# Swapping side chains on a nanobody against a HicA toxin

The target is a type II toxin-antitoxin system HicA family toxin from Bacillota: MSQWEKLLQSIRNNPKSVRYDELDKVLRNTGFERKQSGKGSSHYRYVLGTDQIVVPRHGNHVKEVYVKQVIEILSQKGWI

The starting nanobody, numbered sequentially along its chain: EVQLVESGGGLVQAGGSLRLSCVASGITDELGNLAWYRQPPGNERDWVATINPEKTNYADSVKGRFTVSRDNAKNTLYLQMNSLEPEDTATYYCWDPDRLIWGQGTLVTVSS

Predicted structure:
């Protein structure tokens, strides 16, 4: 099992304690591209085809509700 | 160094079929997760299908028409595309998420 797959399993198992850089890595490993946000924004936008995910950063972490949204999308695409 | 090379693209009439190949070179261990993506002209790259050791998933727009398979002895991933429509026109890419590499792509053009 590769390191990013272990990270994805960890995120799925504990979505309440997820760092932004961990979620960013998983999104990039599954083909999403981070797009430029507006100046001063703590919101990051990820795009794959017609799918768009906005990830609000809260310090070094991401709130559980947004982590679960990412998990659902990755599950629908067969990554988990 | 691992490289992915796609082939099998070309011009085909609507309703036709094509089989794409993605050959992975430089692999010293088994293939893990792999995926097919496509980029229609003037649009963003989009997900088509994912294959891993346990399952295969397809985008809704291709379910029932496209089939992914692999030949581990040849380190090759296949995409069988049937009932092609003009909307399937795109450059098709193979993606290795473990190594973060894309192939160069193979162009499929479906004419009506």
């Amino acid at each position: 099992m590769s390191q990013w797959e272990k990270l994805l399993q960890s995120i799925r198992n504990n979505p309440k304690s997820v760092r932004y850089d961990e979620l960013d890595k998983v999104l990039r490993n599954t083909g999403f591209e981070r797009k430029q946000s507006g100046k001063g924004s703590s919101h990051y936008r990820y795009v794959l085809g017609t799918d768009q995910i906005v990830v609000p950063r809260h310090g070094n972490h991401v709130k559980e509700v947004y982590v679960k949204q990412v998990i659902e999308i990755l599950s629908q695409k067969g990554w988990i | 160094e691992v490289q992915l090379v796609e082939s099998g693209g070309g011009l085909v009439q609507a309703g036709g079929s094509l089989r794409l190949s993605c050959v992975a070179s430089g692999i010293t261990d088994e293939l893990g997760n792999l995926a097919w993506y496509r980029q229609p002209p003037g649009n963003e790259r989009d997900w088509v299908a994912t294959i891993n050791p346990e399952k295969t998933n397809y985008a809704d727009s291709v379910k029932g028409r496209f089939t992914v398979s692999r030949d581990n002895a040849k380190n090759t991933l296949y995409l069988q595309m049937n009932s092609l429509e003009p909307e399937d026109t795109a450059t098709y890419y193979c993606w290795d998420p473990d190594r973060l590499i894309w192939g160069q792509g193979t162009l499929v053009t479906v004419s009506s």

All structures and changes in binding described here came from computation, and none was measured.

## 1. D98G

Predicted binding was essentially unchanged by D98G, and the swap was not kept. In the nanobody's CDR3, D98 had hydrogen-bonded to the target's S2 and W4 while sitting near its negatively charged E5. Glycine only grazed W4. Losing the hydrogen bonds may have been offset by relief from the charge repulsion.

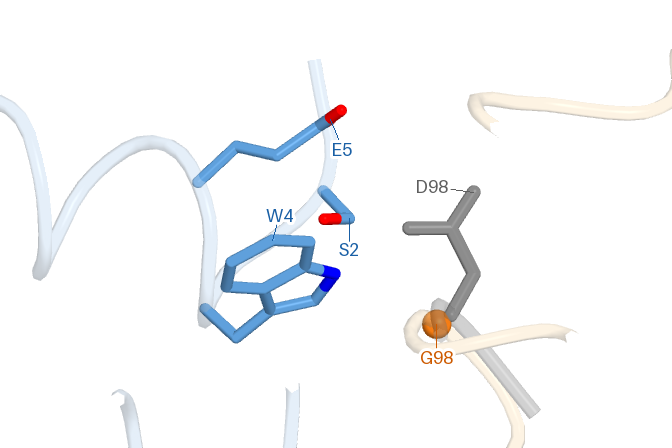
D98G near the target's S2, W4 and E5, with the old side chain in gray, the new one in orange and target residues in blue. Each close-up shows one of several predicted models, with close polar atoms joined by dashes; the description keeps to bonds found in a majority of the models.

## 2. L34M/P97A

Computed binding went up with L34M/P97A, making it the best design so far. In CDR1, L34 had made no steady contact, whereas methionine brushed the target's W79. In CDR3, alanine preserved proline's contacts with the target's W4 and W79 and its backbone hydrogen bond to N29. These small differences did not show which swap mattered.

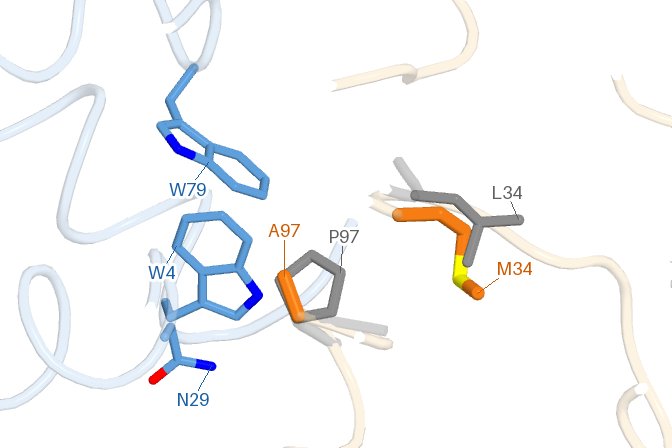
L34M/P97A with the target's W4, N29 and W79.

## 3. D98L

D98L was predicted to weaken binding and was dropped. Leucine removed the like charge beside the target's E5, but also the side chain that had hydrogen-bonded to its W4. The mutant could not be placed reliably on the target, so there were no new contacts to explain the loss.

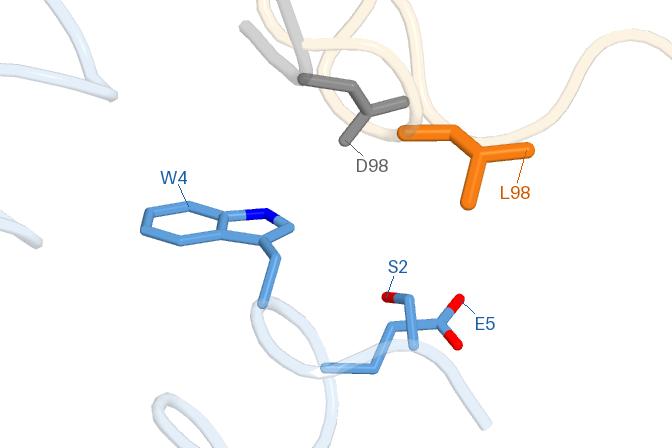
D98L beside the target's S2, W4 and E5.

## 4. N33R

N33R improved predicted binding and became the best design so far. This CDR1 asparagine had touched the target's W4 and E5, hydrogen-bonding to the latter. Arginine kept only the W4 contact. Elsewhere, the nanobody's framework Y37 settled against the target's T30 and G31, while its K55 let go of I80.

A positive charge near E5 might have been favorable, but no salt bridge appeared, and the contacts did not clearly explain the gain.

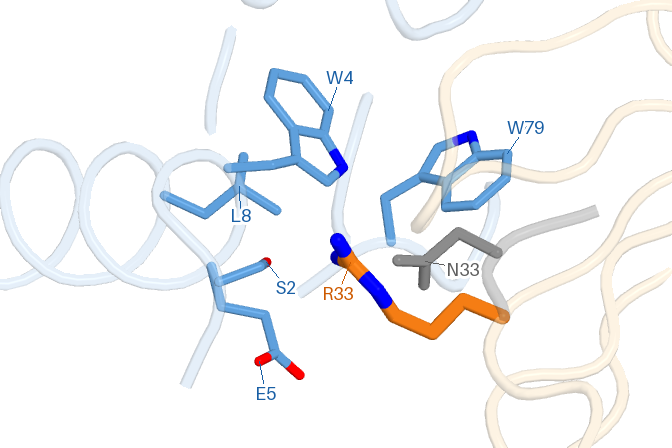
N33R among the target's S2, W4, E5, L8 and W79.

## 5. W95F/A97M

With W95F/A97M, computed binding fell sharply, and the pair was discarded. The nanobody's W95, in CDR3, had rested against the target's N29 and W79 and hydrogen-bonded to the N29 backbone. Phenylalanine lacks the ring NH for such a bond. A97 had also touched W79, and methionine added bulk there. No dependable complex emerged, leaving either swap a possible cause.

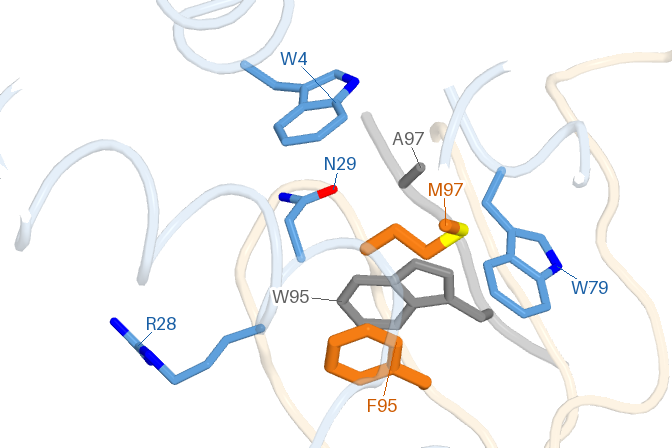
W95F/A97M with the target's W4, R28, N29 and W79.

## 6. A97M

A97M alone also greatly reduced predicted binding and was not kept. Alanine had lain against the target's W79, with a backbone hydrogen bond to W4. The methionine mutant's position was uncertain, but the result suggested that the longer side chain fitted poorly among its current neighbors.

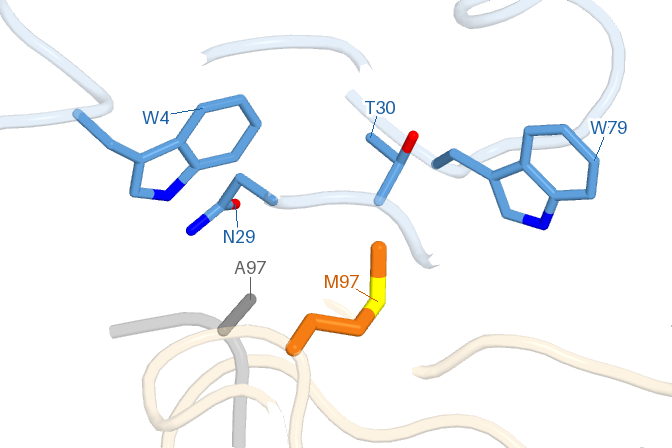
A97M near the target's W4, N29, T30 and W79.

## 7. N57S/A97V

Computed binding went down for N57S/A97V, so neither swap was retained. In CDR2, N57 had leaned on the target's K77 and G78, which the shorter serine only skimmed. V97 kept alanine's contacts, but the nanobody's A35 lost touch with the target's W79, and its Y37 stopped nestling against T30 and G31. Looser packing may have outweighed new hydrogen bonds to W79 from the nanobody's R33 and T50.

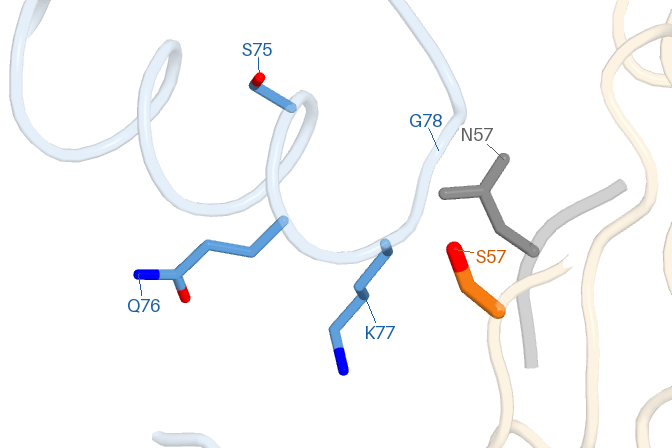
N57S beside the target's S75, Q76, K77 and G78.

## 8. T50S

T50S reduced predicted binding and was set aside. At this CDR2 position, both threonine and serine hydrogen-bonded to the target's K77 backbone and touched W79. Threonine's extra methyl group may have filled space usefully in this design, though the contacts showed no difference.

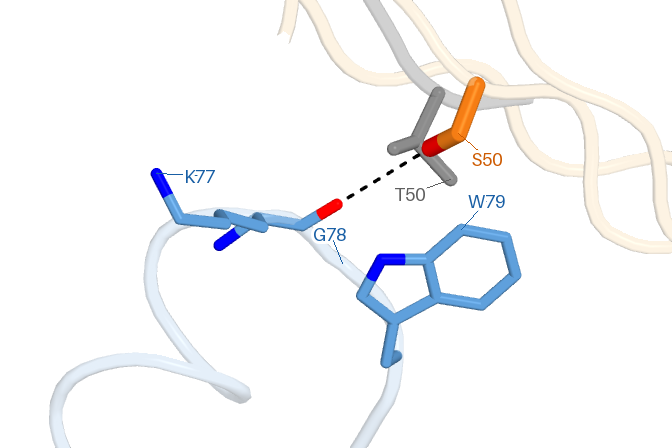
T50S with the target's K77, G78 and W79.

## 9. R33L/N52E/N57S/A97I

R33L/N52E/N57S/A97I was predicted to weaken binding severely and went no further. It removed the arginine beside the target's W4, put an acid where CDR2's N52 had hydrogen-bonded to the target's G78 backbone, shortened residue 57 and enlarged residue 97. With no trustworthy placement, the effects could not be separated.

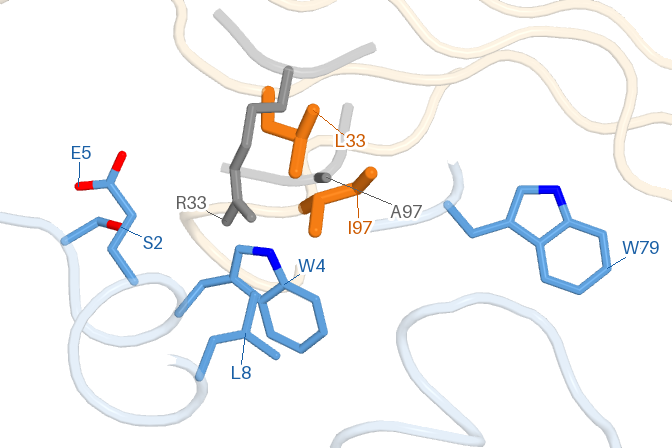
R33L and A97I with the target's S2, W4, E5, L8 and W79.

## 10. R33K/N52K/N57D/D98N

Predicted binding dropped steeply with R33K/N52K/N57D/D98N, which was rejected. Lysine preserved the charge at position 33, and D98N removed the like charge near the target's E5. However, both CDR2 asparagines facing the target's K77–G78 stretch became charged. The complex was too uncertain to single out a cause.

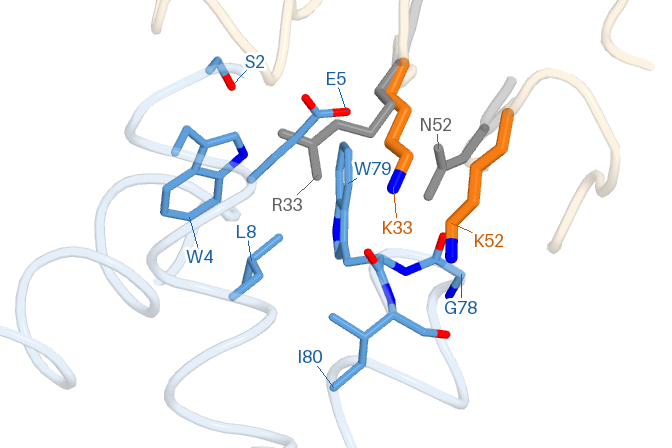
R33K and N52K laid onto the earlier design's pose, with the target's S2, W4, E5, L8, G78, W79 and I80.

## 11. A35L

A35L sent computed binding far down and was abandoned. The small CDR1 alanine had sat directly against the target's W79. Leucine is also hydrophobic but may have needed more room than was available, an inference that the unreliable model could not confirm.

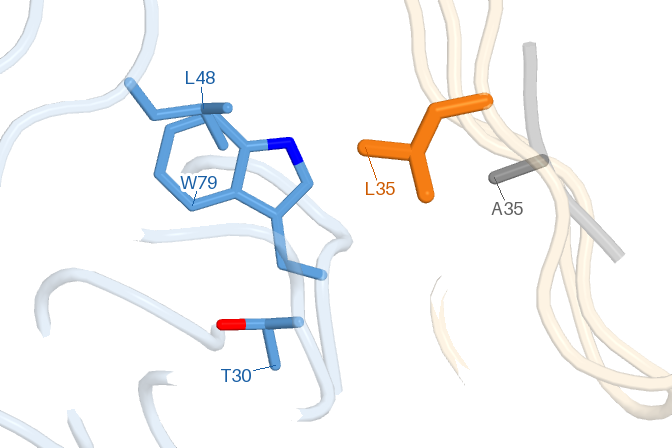
A35L near the target's T30, L48 and W79.

## 12. M34L

Reverting with M34L reduced predicted binding, so methionine stayed. Its faint contact with the target's W79 disappeared, although the nanobody's R33 gained a hydrogen bond to that residue's backbone. This isolated a benefit of M34, perhaps through shaping CDR1, since it made so little direct contact.

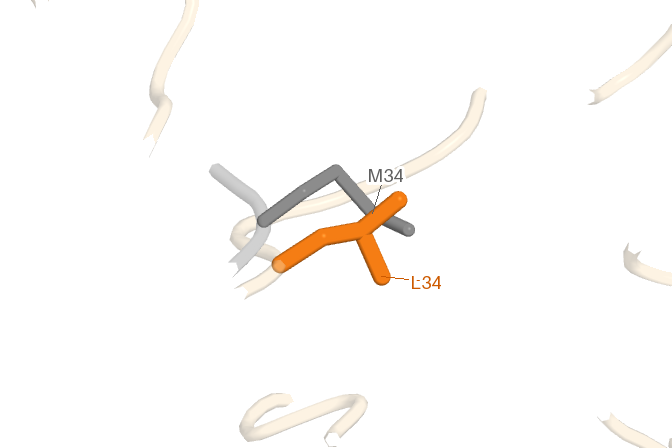
M34L, with no target residue close enough to be drawn.

## 13. N52Q/N57Y/W95D/D98E

The mutant N52Q/N57Y/W95D/D98E had much weaker predicted binding and was dropped. Both CDR2 asparagines near the target's G78 grew larger, and residue 98 stayed acidic near its E5. Aspartate replaced the aromatic ring lying against the target's W79, a plausibly costly change, but no convincing complex was available to apportion blame.

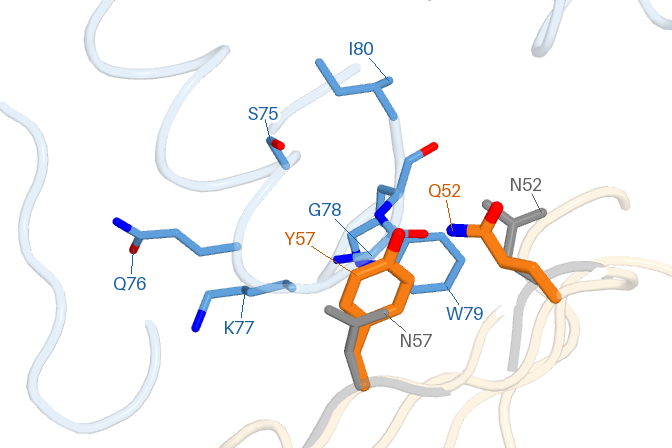
N57Y and N52Q laid onto the earlier design's pose, with the target's S75, Q76, K77, G78, W79 and I80.

## 14. T50Q/N52Q

Computed binding fell a long way with T50Q/N52Q, and it was not carried forward. The nanobody's T50 and N52 had hydrogen-bonded to the target's backbone at K77 and G78, respectively. Glutamine can form such bonds too, but its extra length may have overshot these partners. The mutant found no well-defined position.

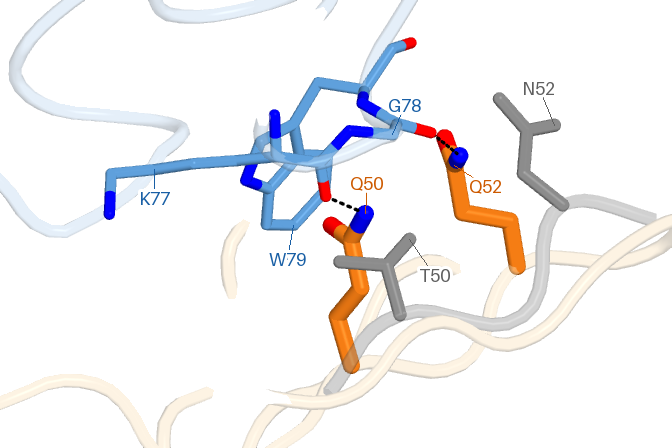
T50Q/N52Q beside the target's K77, G78 and W79.

## 15. A35P/N57S

A35P/N57S was predicted to weaken binding and was passed over. Proline kept alanine's contact with the target's W79, while serine again only skimmed K77 and G78. The nanobody's R33 gained a hold on W79, but its T50 lost contact there and its D46 approached the target's like-charged D51. Neither swap could be blamed individually.

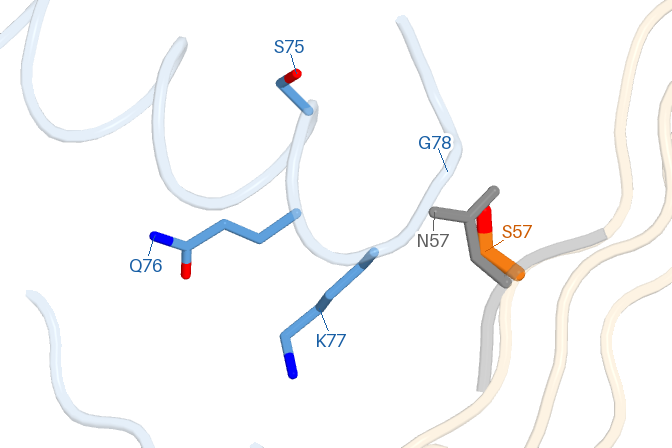
N57S with the target's S75, Q76, K77 and G78.

## 16. T50S/W95F/A97M/D98L

Predicted binding improved greatly with T50S/W95F/A97M/D98L, which became the best design so far. S50 kept the hydrogen bond to the target's K77 backbone but no longer touched W79. F95 gave up N29 and stayed against W79, and M97 retained alanine's contacts. L98 lay against the target's E5 without aspartate's repulsion. The nanobody's R33 now rested on W79 and hydrogen-bonded to the target's backbone at G78 and W79, while its A35 and Y37 lost some packing.

Each of these swaps had appeared in a mutant with reduced predicted binding. Together, the smaller residues at 50 and 95 may have let methionine and arginine settle around W79. W95F had not rescued A97M by itself, so the gain seemed to depend on the wider combination.

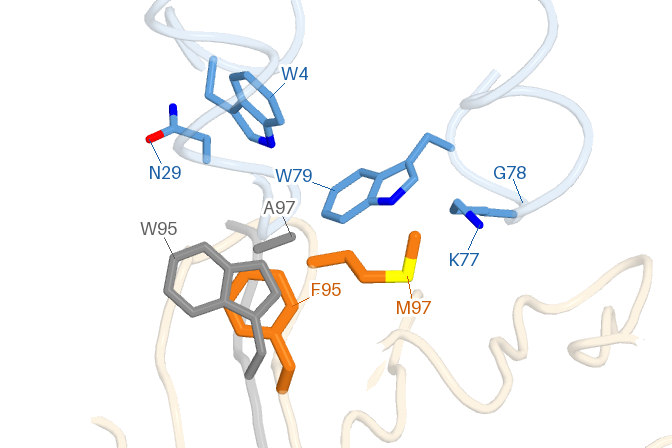
A97M and W95F with the target's W4, N29, K77, G78 and W79.

## 17. R33A

R33A caused a large drop in computed binding, so arginine remained. Alanine could neither cover the target's W79 in the same way nor offer side-chain hydrogen bonds to the G78 and W79 backbone. The model lost its clear placement, consistent with R33 having become an anchor.

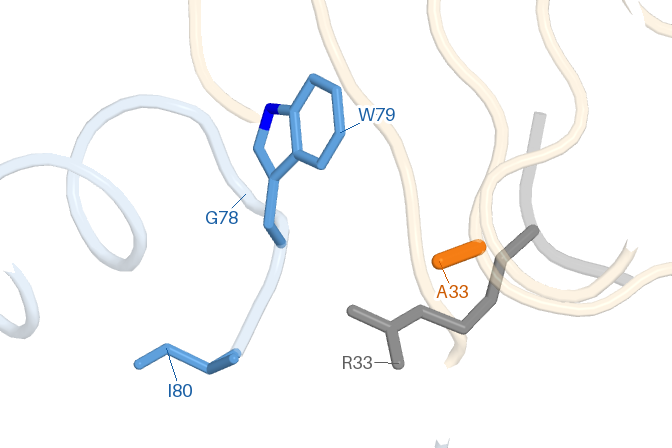
R33A near the target's G78, W79 and I80.

## The final design and what the target wants

The best design overall was mutant 16, which differed from the start by N33R/L34M/T50S/W95F/P97M/D98L: EVQLVESGGGLVQAGGSLRLSCVASGITDELGRMAWYRQPPGNERDWVASINPEKTNYADSVKGRFTVSRDNAKNTLYLQMNSLEPEDTATYYCFDMLRLIWGQGTLVTVSS

Its predicted binding was far stronger than the starting nanobody's, and its interface was modelled with confidence.

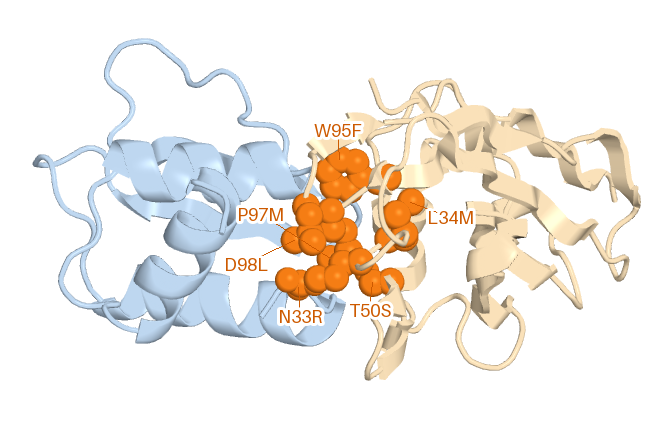
The whole final complex, with the target in pale blue, the nanobody in pale orange and side chains that differ from the start as orange spheres.

The predictions favored surrounding the target's W79 with an arginine at nanobody position 33, an aromatic ring at 95 and a methionine at 97. Beside it, the target's Q76–W79 backbone offered hydrogen bonds to that arginine, a small hydroxyl side chain at 50 and an asparagine at 57. Methionine was preferred to leucine at 34, and leucines at 98 and 100 covered the target's E5, W4 and N29.

The nanobody's framework carried the rest. Its Y37 and R45 hydrogen-bonded to the target's T30 and G49 backbone, its E44 formed a salt bridge with K35, and its W47 lay against K77. These positions were never varied, so their preferences remained untested.

The predictions argued against alanine at 33, leucine at 35 and paired glutamines at 50 and 52. Mutants that replaced N52 or N57 always fared worse, though each carried other swaps too. Above all, they favored choosing positions 50, 95, 97 and 98 as a set, because serine, phenylalanine, methionine and leucine there improved computed binding only when introduced together.